Mutation trials of an antibody Fv against a DUF1488 family protein

The target is a DUF1488 family protein from Burkholderiales, possibly a single domain of it.

Target sequence: MQFEECTEGPFRIYAGAVEAPLGEGYIAALVVRRIDDGTPRGAETFRDESLACGYRWGTARDAQFYAMRRARQIINRELSTNP

Starting Fv, with heavy chain (HC) and light chain (LC) each numbered sequentially: VH: EVQLVESGGGLVQPGGSLRLSCAASGFTLSDYVMHWVRQATGKGLEWVSGIFDEDLQVYPDSVKGRFTISRENAKNSLYLQMNSLRAGDTAVYYCAREILEGFYYPRGMGVWGQGTTVTVSS VL: DIQMTQSPSTLSASVGDRVTITCRASQSVSYYLAWYQQKPGKAPKLLIYKADKLESGVPSRFSGSGSGTEFTLTISSLQPDDFATYYCKQSKRGVTFGQGTKVEIK

Here is the predicted structure of the unmutated complex.
């Protein structure tokens, strides 16, 4: 299980790929936290460990890329609502 | 008012094709995960396709390669192209919108259309 | 693939009864479980999502519980409007509905 971690504005993103059972590819996983709330780790804004109903990606990189694009959509909508 | 209206059902021979449409009103279709779900007369519900963010299209094995989900943002419409139709595809076809909780999809189909009937018969 | 099995398939009950429907998954679906109500000739209606969250506009007599492989829909006091067929649905891996539970007038 590998996560790409990065920070975008007030958000910390954990975008990962989980090996699917029986070598059937990778499942995209995502956690997003908002870190401008004064707490040491921020508040969890989003968690889904089986994005797109457990869709199987051919590579871990493709799964992580999907998770990262999803994260940016979530962040953009969150900032539009709660600047 | 949020509404989904399916159309395009009809009678078709085995091996034939149909395109179903789902017109959305009261919301922007591209902001939501959308699905097609079918139900044969007197039977349960069967998921046949979903379209997620970035136009990621997903299908169960029973229709993969034969059905294609798509959307047209300018017309706020969802489509299901059905090719190589079989008797087992005979059903009422619903389009459905996932609910949105904050900015994520908690995996509940909260808005449904009335359905359109597809009959595959020789 | 994840199979969803509901029990009972049919249930006879009277207005005012407490009704319990179970749904069992062939492997864990975590909390990715929803319940739907369907009346003849109509589209399904979402009742419960995330195993135990009540959808807006759904009466509080409906509740969901469970996680992993075993889930329950409960109607605390059955009303005339509740005679219908109920489906569970997993969405952890693909999307699979249970076969349905028909709730009929006794």
């Amino acid at each position: 299980m590998q996560f790409e971690e990065c920070t975008e504005g007030p958000f910390r993103i954990y975008a990962g790929a989980v090996e699917a059972p029986l070598g059937e590819g990778y499942i995209a996983a995502l956690v997003v936290r908002r870190i401008d709330d004064g707490t040491p780790r921020g508040a969890e804004t989003f968690r889904d460990e089986s994005l797109a109903c457990g869709y199987r990606w051919g590579t871990a990189r493709d799964a992580q890329f999907y998770a990262m694009r999803r994260a940016r959509q979530i962040i953009n909508r969150e900032l539009s609502t709660n600047p | 008012e949020v509404q989904l209206v399916e159309s395009g059902g009809g009678l078709v021979q085995p091996g034939g094709s149909l395109r179903l449409s789902c017109a959305a009103s009261g919301f922007t279709l591209s902001d939501y995960v959308m699905h097609w779900v079918r139900q044969a007369t007197g039977k349960g519900l069967e998921w046949v396709s979903g379209i997620f963010d970035e136009d990621l299209q997903v299908y169960p094995d029973s229709v993969k390669g034969r059905f294609t989900i798509s959307r047209e943002n300018a017309k706020n419409s969802l489509y299901l192209q059905m090719n190589s139709l079989r008797a087992g595809d005979t059903a009422v076809y619903y389009c459905a919108r996932e609910i949105l909780e904050g900015f994520y999809y908690p995996r509940g189909m909260g808005v449904w259309g009335q359905g359109t009937t597809v009959t595959v018969s020789s | 693939d994840i199979q969803m099995t509901q029990s009972p398939s049919t249930l006879s009950a009277s207005v005012g009864d407490r009704v319990t429907i179970t749904c069992r998954a062939s492997q864990s679906v975590s909390y990715y479980l929803a319940w739907y109500q369907q009346k003849p000739g109509k589209a399904p209606k979402l009742l419960i999502y995330k195993a135990d969250k009540l959808e807006s506009g759904v009466p509080s007599r409906f509740s969901g519980s469970g996680s992993g492989t075993e889930f329950t829909l409960t109607i605390s006091s059955l009303q005339p409007d509740d005679f219908a067929t109920y489906y569970c649905k997993q969405s952890k891996r693909g999307v699979t509905f249970g076969q349905g539970t028909k709730v009929e007038i006794k």

All structures and binding effects here are computed, not measured, and may be mistaken.

Trial 1 makes HC D31I, D53S and E54K with LC Y31G. HC D31 in CDR-H1 hydrogen bonds to target R77 through its backbone. In CDR-H2, D53 forms a salt bridge with target R70, and E54 contacts R69 and Q73. LC Y31 grazes target R47. The combination is a large predicted setback, and no reliable complex emerges. Removing acids and adding a lysine beside an arginine-rich helix is a plausible cause.

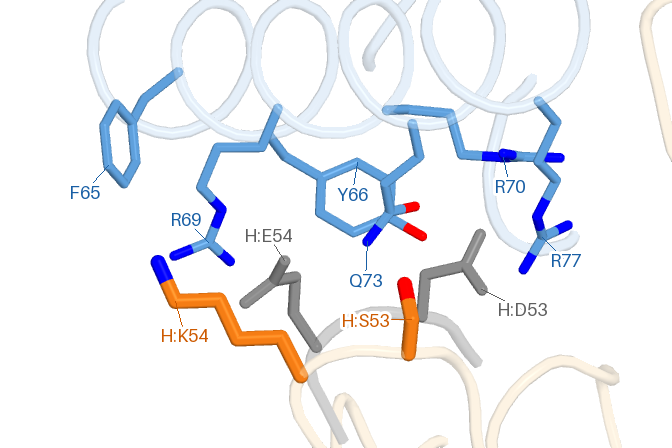
HC D53S and E54K overlaid on the earlier pose near target R69, R70 and Q73, with old side chains gray, new ones orange and target residues blue. In every panel, a dashed line is a polar contact in that particular model; some don't hold up in repeat predictions, and the text doesn't count them.

Trial 2 combines HC L56E, F103L and R107S with LC R93E. HC L56 rests against target Y55, W57 and Y66. In CDR-H3, F103 lies along target I74, R77, E78 and T81, while R107 pairs with D48 and contacts S50 and C53. LC R93 pairs with target E24, close to R56. Modelled binding moves sharply downward, and the pose is uncertain. Losing two salt bridges and weakening two hydrophobic contacts could each contribute.

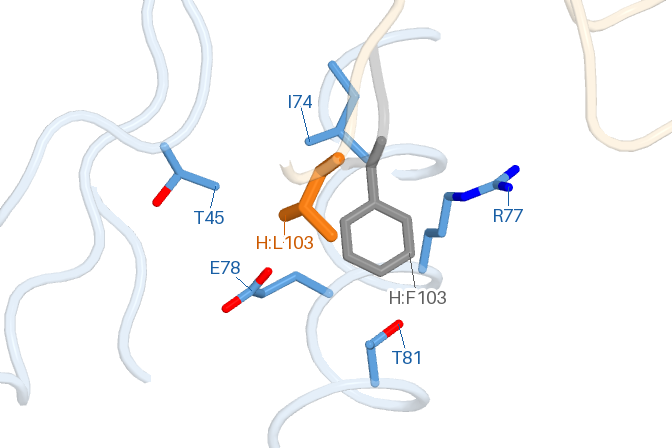
HC F103L with target I74, R77, E78 and T81.

Trial 3 makes HC F52Y and LC Y31V. HC F52, in CDR-H2, sits against the target loop residues A52 and C53, and LC Y31 brushes target R47. Predicted binding is far down against the working design, still the starting Fv, with no dependable pose. The added hydroxyl may fit poorly against this nonpolar spot, although the LC mutation cannot be excluded.

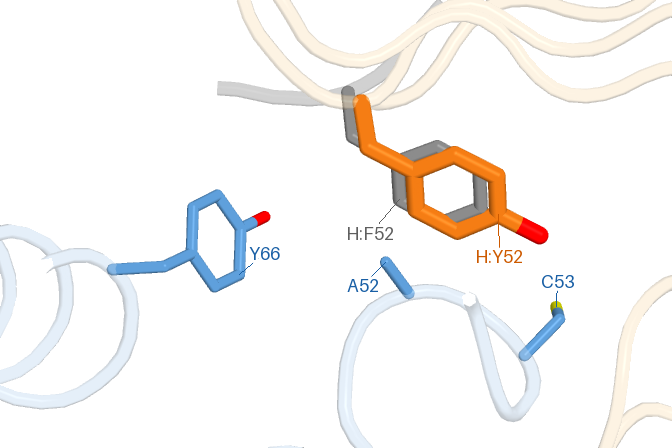
HC F52Y overlaid on the earlier pose beside target A52, C53 and Y66.

Trial 4 introduces HC F52I, L56I, Y104V and R107Y. The original residues contact, respectively, target A52 and C53, the aromatic patch around Y55, the strand residue F46, and D48 and S50. The set is a major setback for predicted binding, and the Fv cannot be placed with confidence. Beta-branched side chains may fit these surfaces poorly, and tyrosine cannot supply the salt bridge to target D48.

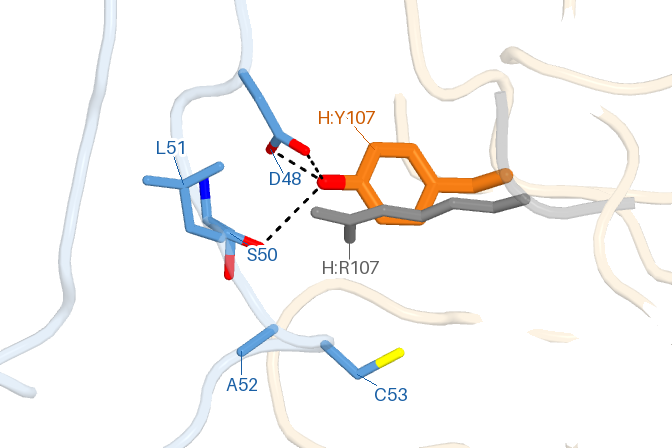
HC R107Y with target D48, S50 and C53.

Trial 5 pairs HC F52M with LC Y32G. HC F52 covers target A52 and C53, and LC Y32 in CDR-L1 hydrogen bonds to target D48 and the E49 backbone. Computed binding moves downward, without a trustworthy pose. Methionine lacks the flat face of a ring, and glycine removes the tyrosine side chain altogether, so either could loosen the hold on this target loop.

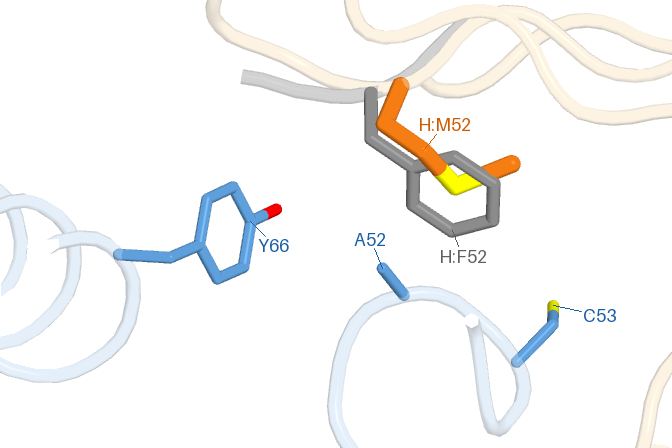
HC F52M with target A52, C53 and Y66.

Trial 6 makes HC Y104E and LC R93G. HC Y104 leans on target F46, and LC R93 in CDR-L3 lies between the attraction of target E24 and the repulsion of R56. Predicted binding is about flat, and neither mutation is kept. HC E104 still meets target F46, while LC G93 only skims C53 and LC V95 gains contact there. Neither the ring nor the arginine appears essential, perhaps because losing R93 removes a repulsion along with its salt bridge.

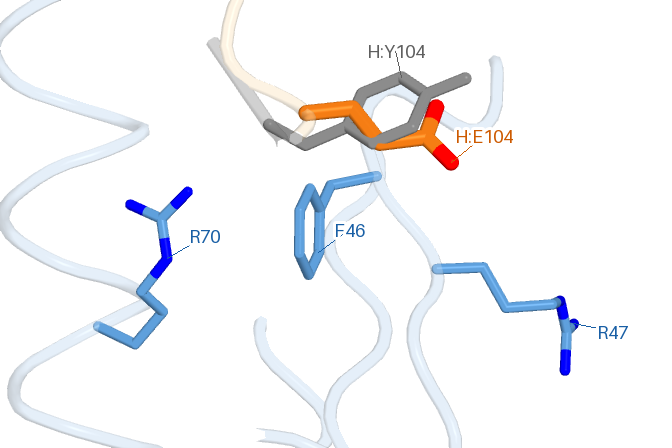
HC Y104E with target F46, R47 and R70.

Trial 7 tests HC F52V with LC S91D. Both original residues lie by target C53, HC F52 closely and LC S91 marginally. The pair is a predicted setback and yields no well-defined complex. Valine may be too short to replace the ring, and aspartate brings a charge toward an uncharged part of the loop.

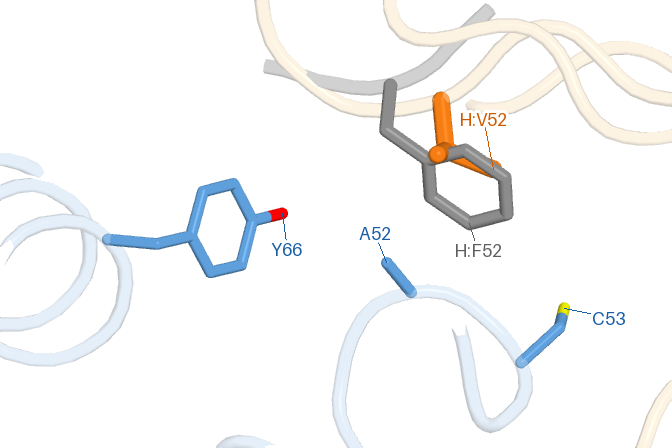
HC F52V with target A52, C53 and Y66.

Trial 8 makes HC D53E and Y105F. Both original residues contact target R70, D53 through a salt bridge, and Y105 also hydrogen bonds to target R77. Modelled binding moves neither up nor down to any clear degree, so the working design stands. HC E53 keeps the salt bridge and reaches target Y66 and Q73, and HC E54 gains a salt bridge with R69. HC F105 stays against target R70 without the bond to R77. These gains and losses may cancel.

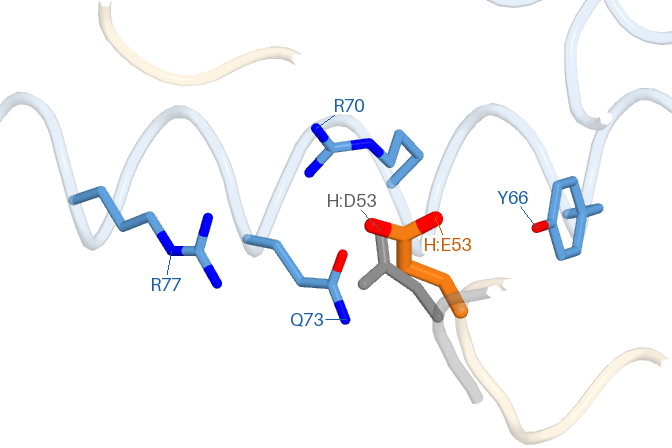
HC D53E with target Y66, R70, Q73 and R77.

Trial 9 combines HC F52I and LC Y32Q, replacing the ring against target A52 and C53 and the tyrosine bonded to target D48 and E49. Predicted binding is steeply down, with the pose unresolved. Isoleucine stays hydrophobic and glutamine can still hydrogen bond, which suggests that aromatic shape matters at one or both positions.

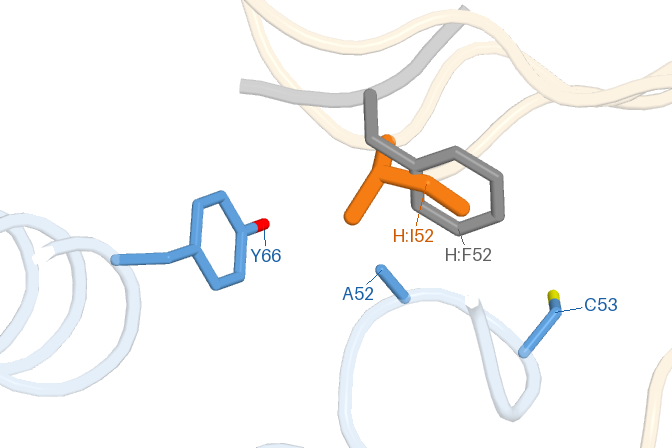
HC F52I with target A52, C53 and Y66.

Trial 10 makes HC Y104N and LC K92A. HC Y104 contacts target F46, and LC K92 lies against target S50 and bonds to it through its backbone. The pair is a predicted improvement and becomes the working design. HC N104 retains target F46 and adds a hydrogen bond to the R47 backbone, while LC A92 makes only glancing contacts. HC D55 now engages target R69 and HC R107 gains a bond to S50, but the HC D53 salt bridge to R70 and the LC Y32 bond to D48 disappear. A small amide may suit the exposed strand backbone, though neither mutation is tested alone.

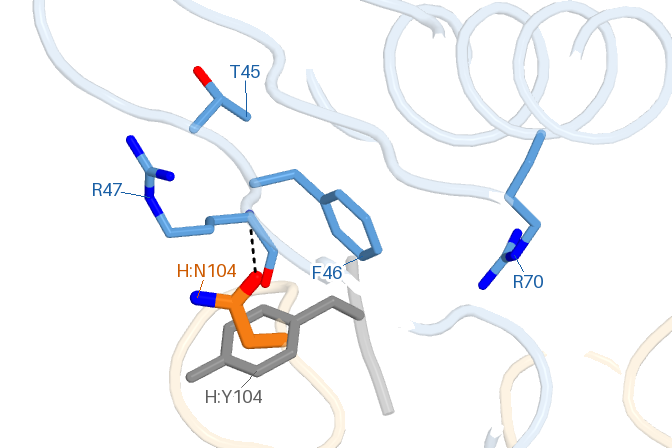
HC Y104N with target T45, F46 and R47.

Trial 11 introduces HC D31N, F52D, F103D and Y105F. D31 and Y105 hydrogen bond to target R77, F52 covers A52 and C53, and F103 lies on R77, E78 and T81. Computed binding moves far downward, and no credible pose remains. Replacing two interface rings with aspartate probably sacrifices hydrophobic burial, and one of the new charges would sit near target E78.

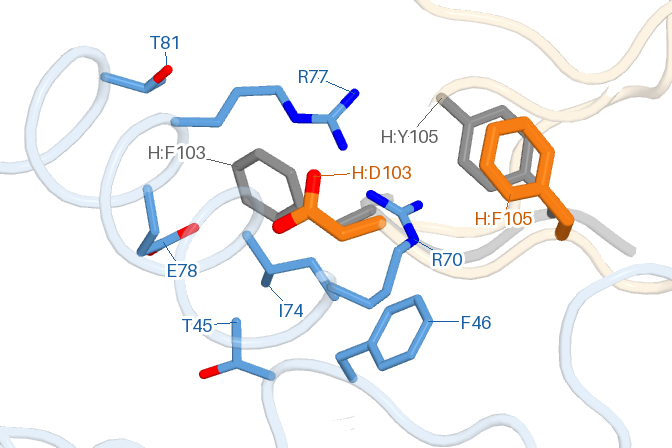
HC F103D and Y105F with target R70, I74, R77 and E78.

Trial 12 makes HC D55G and Y105Q. D55 in CDR-H2 forms a salt bridge with target R69, and Y105 hydrogen bonds to target R77. Predicted binding is down against the working design. HC G55 has no stable contact and Q105 shifts to target F46. HC D53 regains target R70, but N104 loses the R47 backbone. Loss of the acid facing R69 is a likely contributor.

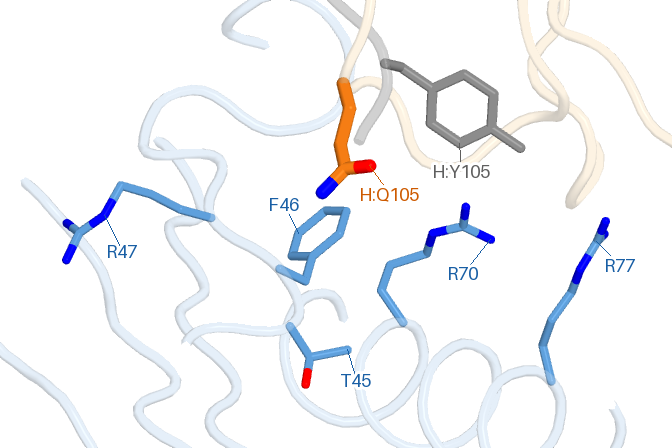
HC Y105Q with target F46, R47, R70 and R77.

Trial 13 combines HC L56F and Y105I with LC S91Y and G94N. HC L56 occupies the target's aromatic patch and Y105 bonds to R77. LC S91 grazes target C53, and G94 bonds to it backbone to backbone. The set is a setback for modelled binding. HC F56 keeps the patch and adds target A52, LC N94 preserves the backbone bond, and HC I105 and LC Y91 make only faint contacts. HC D55 loses target R69 and N104 loses its bond to R47, which may outweigh the extra packing.

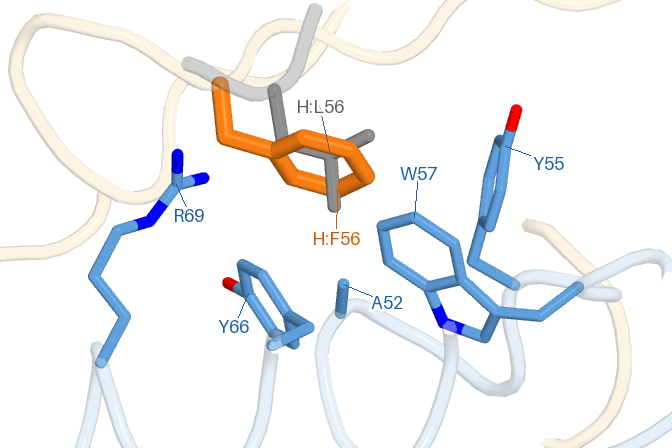
HC L56F with target A52, Y55, W57 and Y66.

Trial 14 makes HC N104G and Y105L with LC Y32F and R93Y. HC N104 contacts target F46 and R47, and Y105 bonds to R77. LC Y32 now only skirts target D48 to S50, and R93 pairs with E24. Predicted binding moves strongly downward, and the complex is poorly determined. Every mutation removes polar groups or charge, and glycine may also make CDR-H3 too flexible.

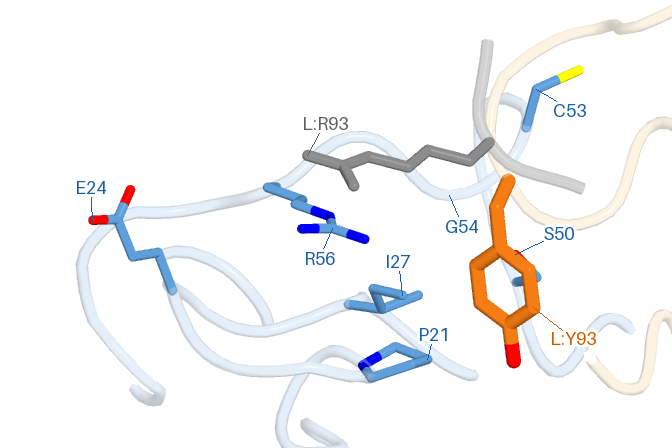
LC R93Y with target E24, C53 and R56.

Trial 15 pairs HC R107L with LC A92P. HC R107 forms a salt bridge with target D48, bonds to S50 and contacts C53. LC A92 lightly touches target C53, G54 and R56. Computed binding is far down, with no convincing pose. Leucine offers nothing polar to target D48 or S50, and proline may distort CDR-L3.

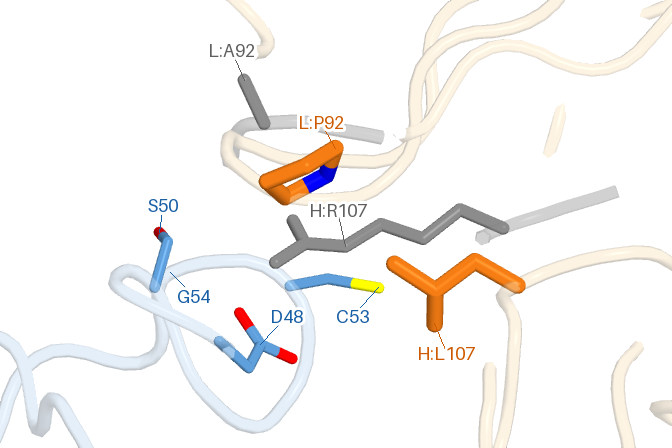
HC R107L and LC A92P with target D48, S50, C53 and G54.

Trial 16 makes HC L56I and F103R with LC Y32F and G94P. HC L56 meets the aromatic patch and F103 the target helix at R77 and E78. LC Y32 borders target D48 to S50, and G94 bonds to the C53 backbone. The combination is a large predicted setback, leaving the pose in doubt. Arginine would bring like charge near target R77, and proline, lacking an amide hydrogen, could disrupt the backbone pairing.

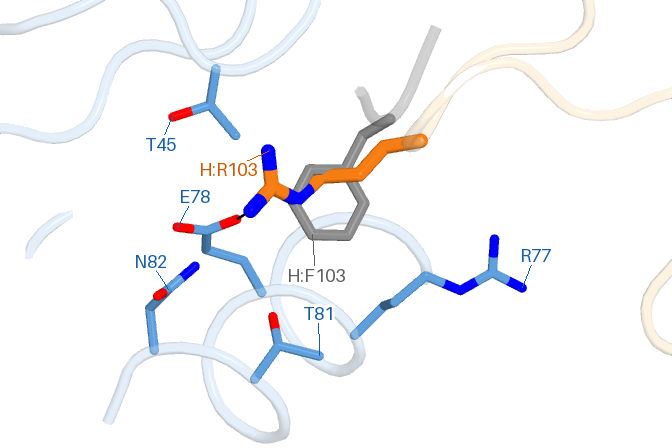
HC F103R with target R77, E78 and T81.

Trial 17 makes HC Y105Q and LC V95I. HC Y105 hydrogen bonds to target R77, and LC V95 in CDR-L3 just reaches target C53. Modelled binding moves upward, and both mutations enter the working design. LC I95 now sits firmly against target C53, while HC Q105 only brushes D48 and R70. Since Y105Q also appears in the weaker trial 12, the difference may lie in the longer isoleucine, the retained HC D55, or both.

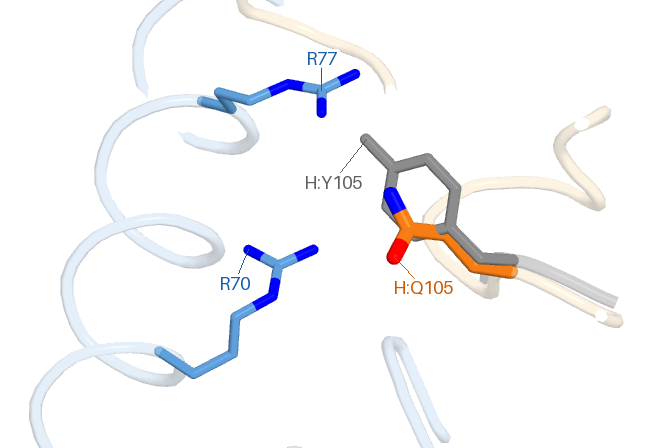
HC Y105Q with target R70 and R77.

Trial 18 combines HC Y32D, P106A and R107H with LC K53N. Only HC R107 has stable target contacts, with D48, S50 and C53; the others, in CDR-H1, CDR-H3 and CDR-L2, have none. Predicted binding is far up, and all four are carried forward. HC D32 forms a salt bridge with target R77, H107 hydrogen bonds to D48 and lies against S50, and D31 gains bonds to R70 and Q73. HC F103 loses target R77, and N104 its bond to R47. Another acid on the basic helix plausibly helps, and histidine shows that arginine is not required for contact with D48. HC A106 and LC N53 remain out of contact, leaving their roles unexplained.

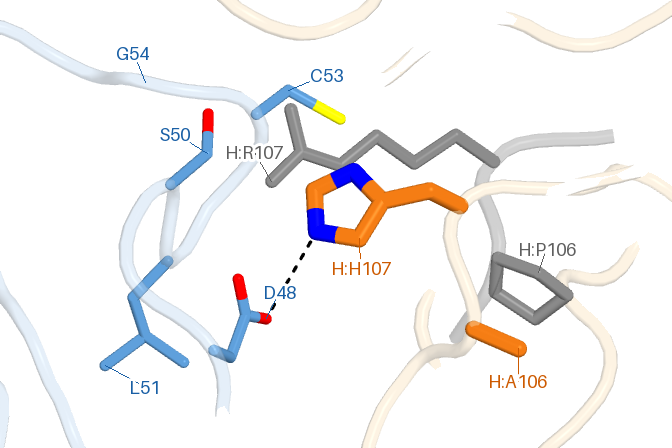
HC R107H and P106A with target D48, S50 and C53.

The best design is that of trial 18, with a confidently modelled interface and predicted binding far above the start. It carries HC Y32D, Y104N, Y105Q, P106A and R107H, and LC K53N, K92A and V95I.

Final sequence: VH: EVQLVESGGGLVQPGGSLRLSCAASGFTLSDDVMHWVRQATGKGLEWVSGIFDEDLQVYPDSVKGRFTISRENAKNSLYLQMNSLRAGDTAVYYCAREILEGFNQAHGMGVWGQGTTVTVSS VL: DIQMTQSPSTLSASVGDRVTITCRASQSVSYYLAWYQQKPGKAPKLLIYKADNLESGVPSRFSGSGSGTEFTLTISSLQPDDFATYYCKQSARGITFGQGTKVEIK

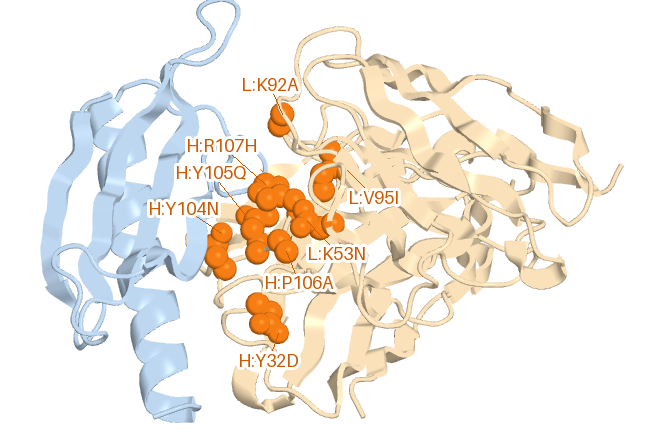
The final complex, with the target pale blue, the binder pale orange and side chains that differ from the start as orange spheres.

The predictions favor acids along the target's basic helix, with HC D53 and D55 at R69, D32 at R77 and D31 beside Q73. They favor hydrophobic side chains on the nonpolar surfaces: HC F52 and LC I95 at target A52 and C53, HC L56 at Y55 and Y66, and HC F103 among F11, F46, I74 and I75. Around target D48 and the following loop, they favor compact hydrogen-bonding residues, namely HC N104, Q105 and H107, supported by LC Y32 and the backbone bond from LC G94 to C53.

Every variant that replaces HC F52, L56 or F103, or LC Y32, has lower predicted binding, so these are best retained. The predictions also disfavor stripping acids from CDR-H2, placing serine, leucine or tyrosine at HC 107, and adding proline to CDR-L3. Because every trial changes several residues, these preferences are inferences from combinations.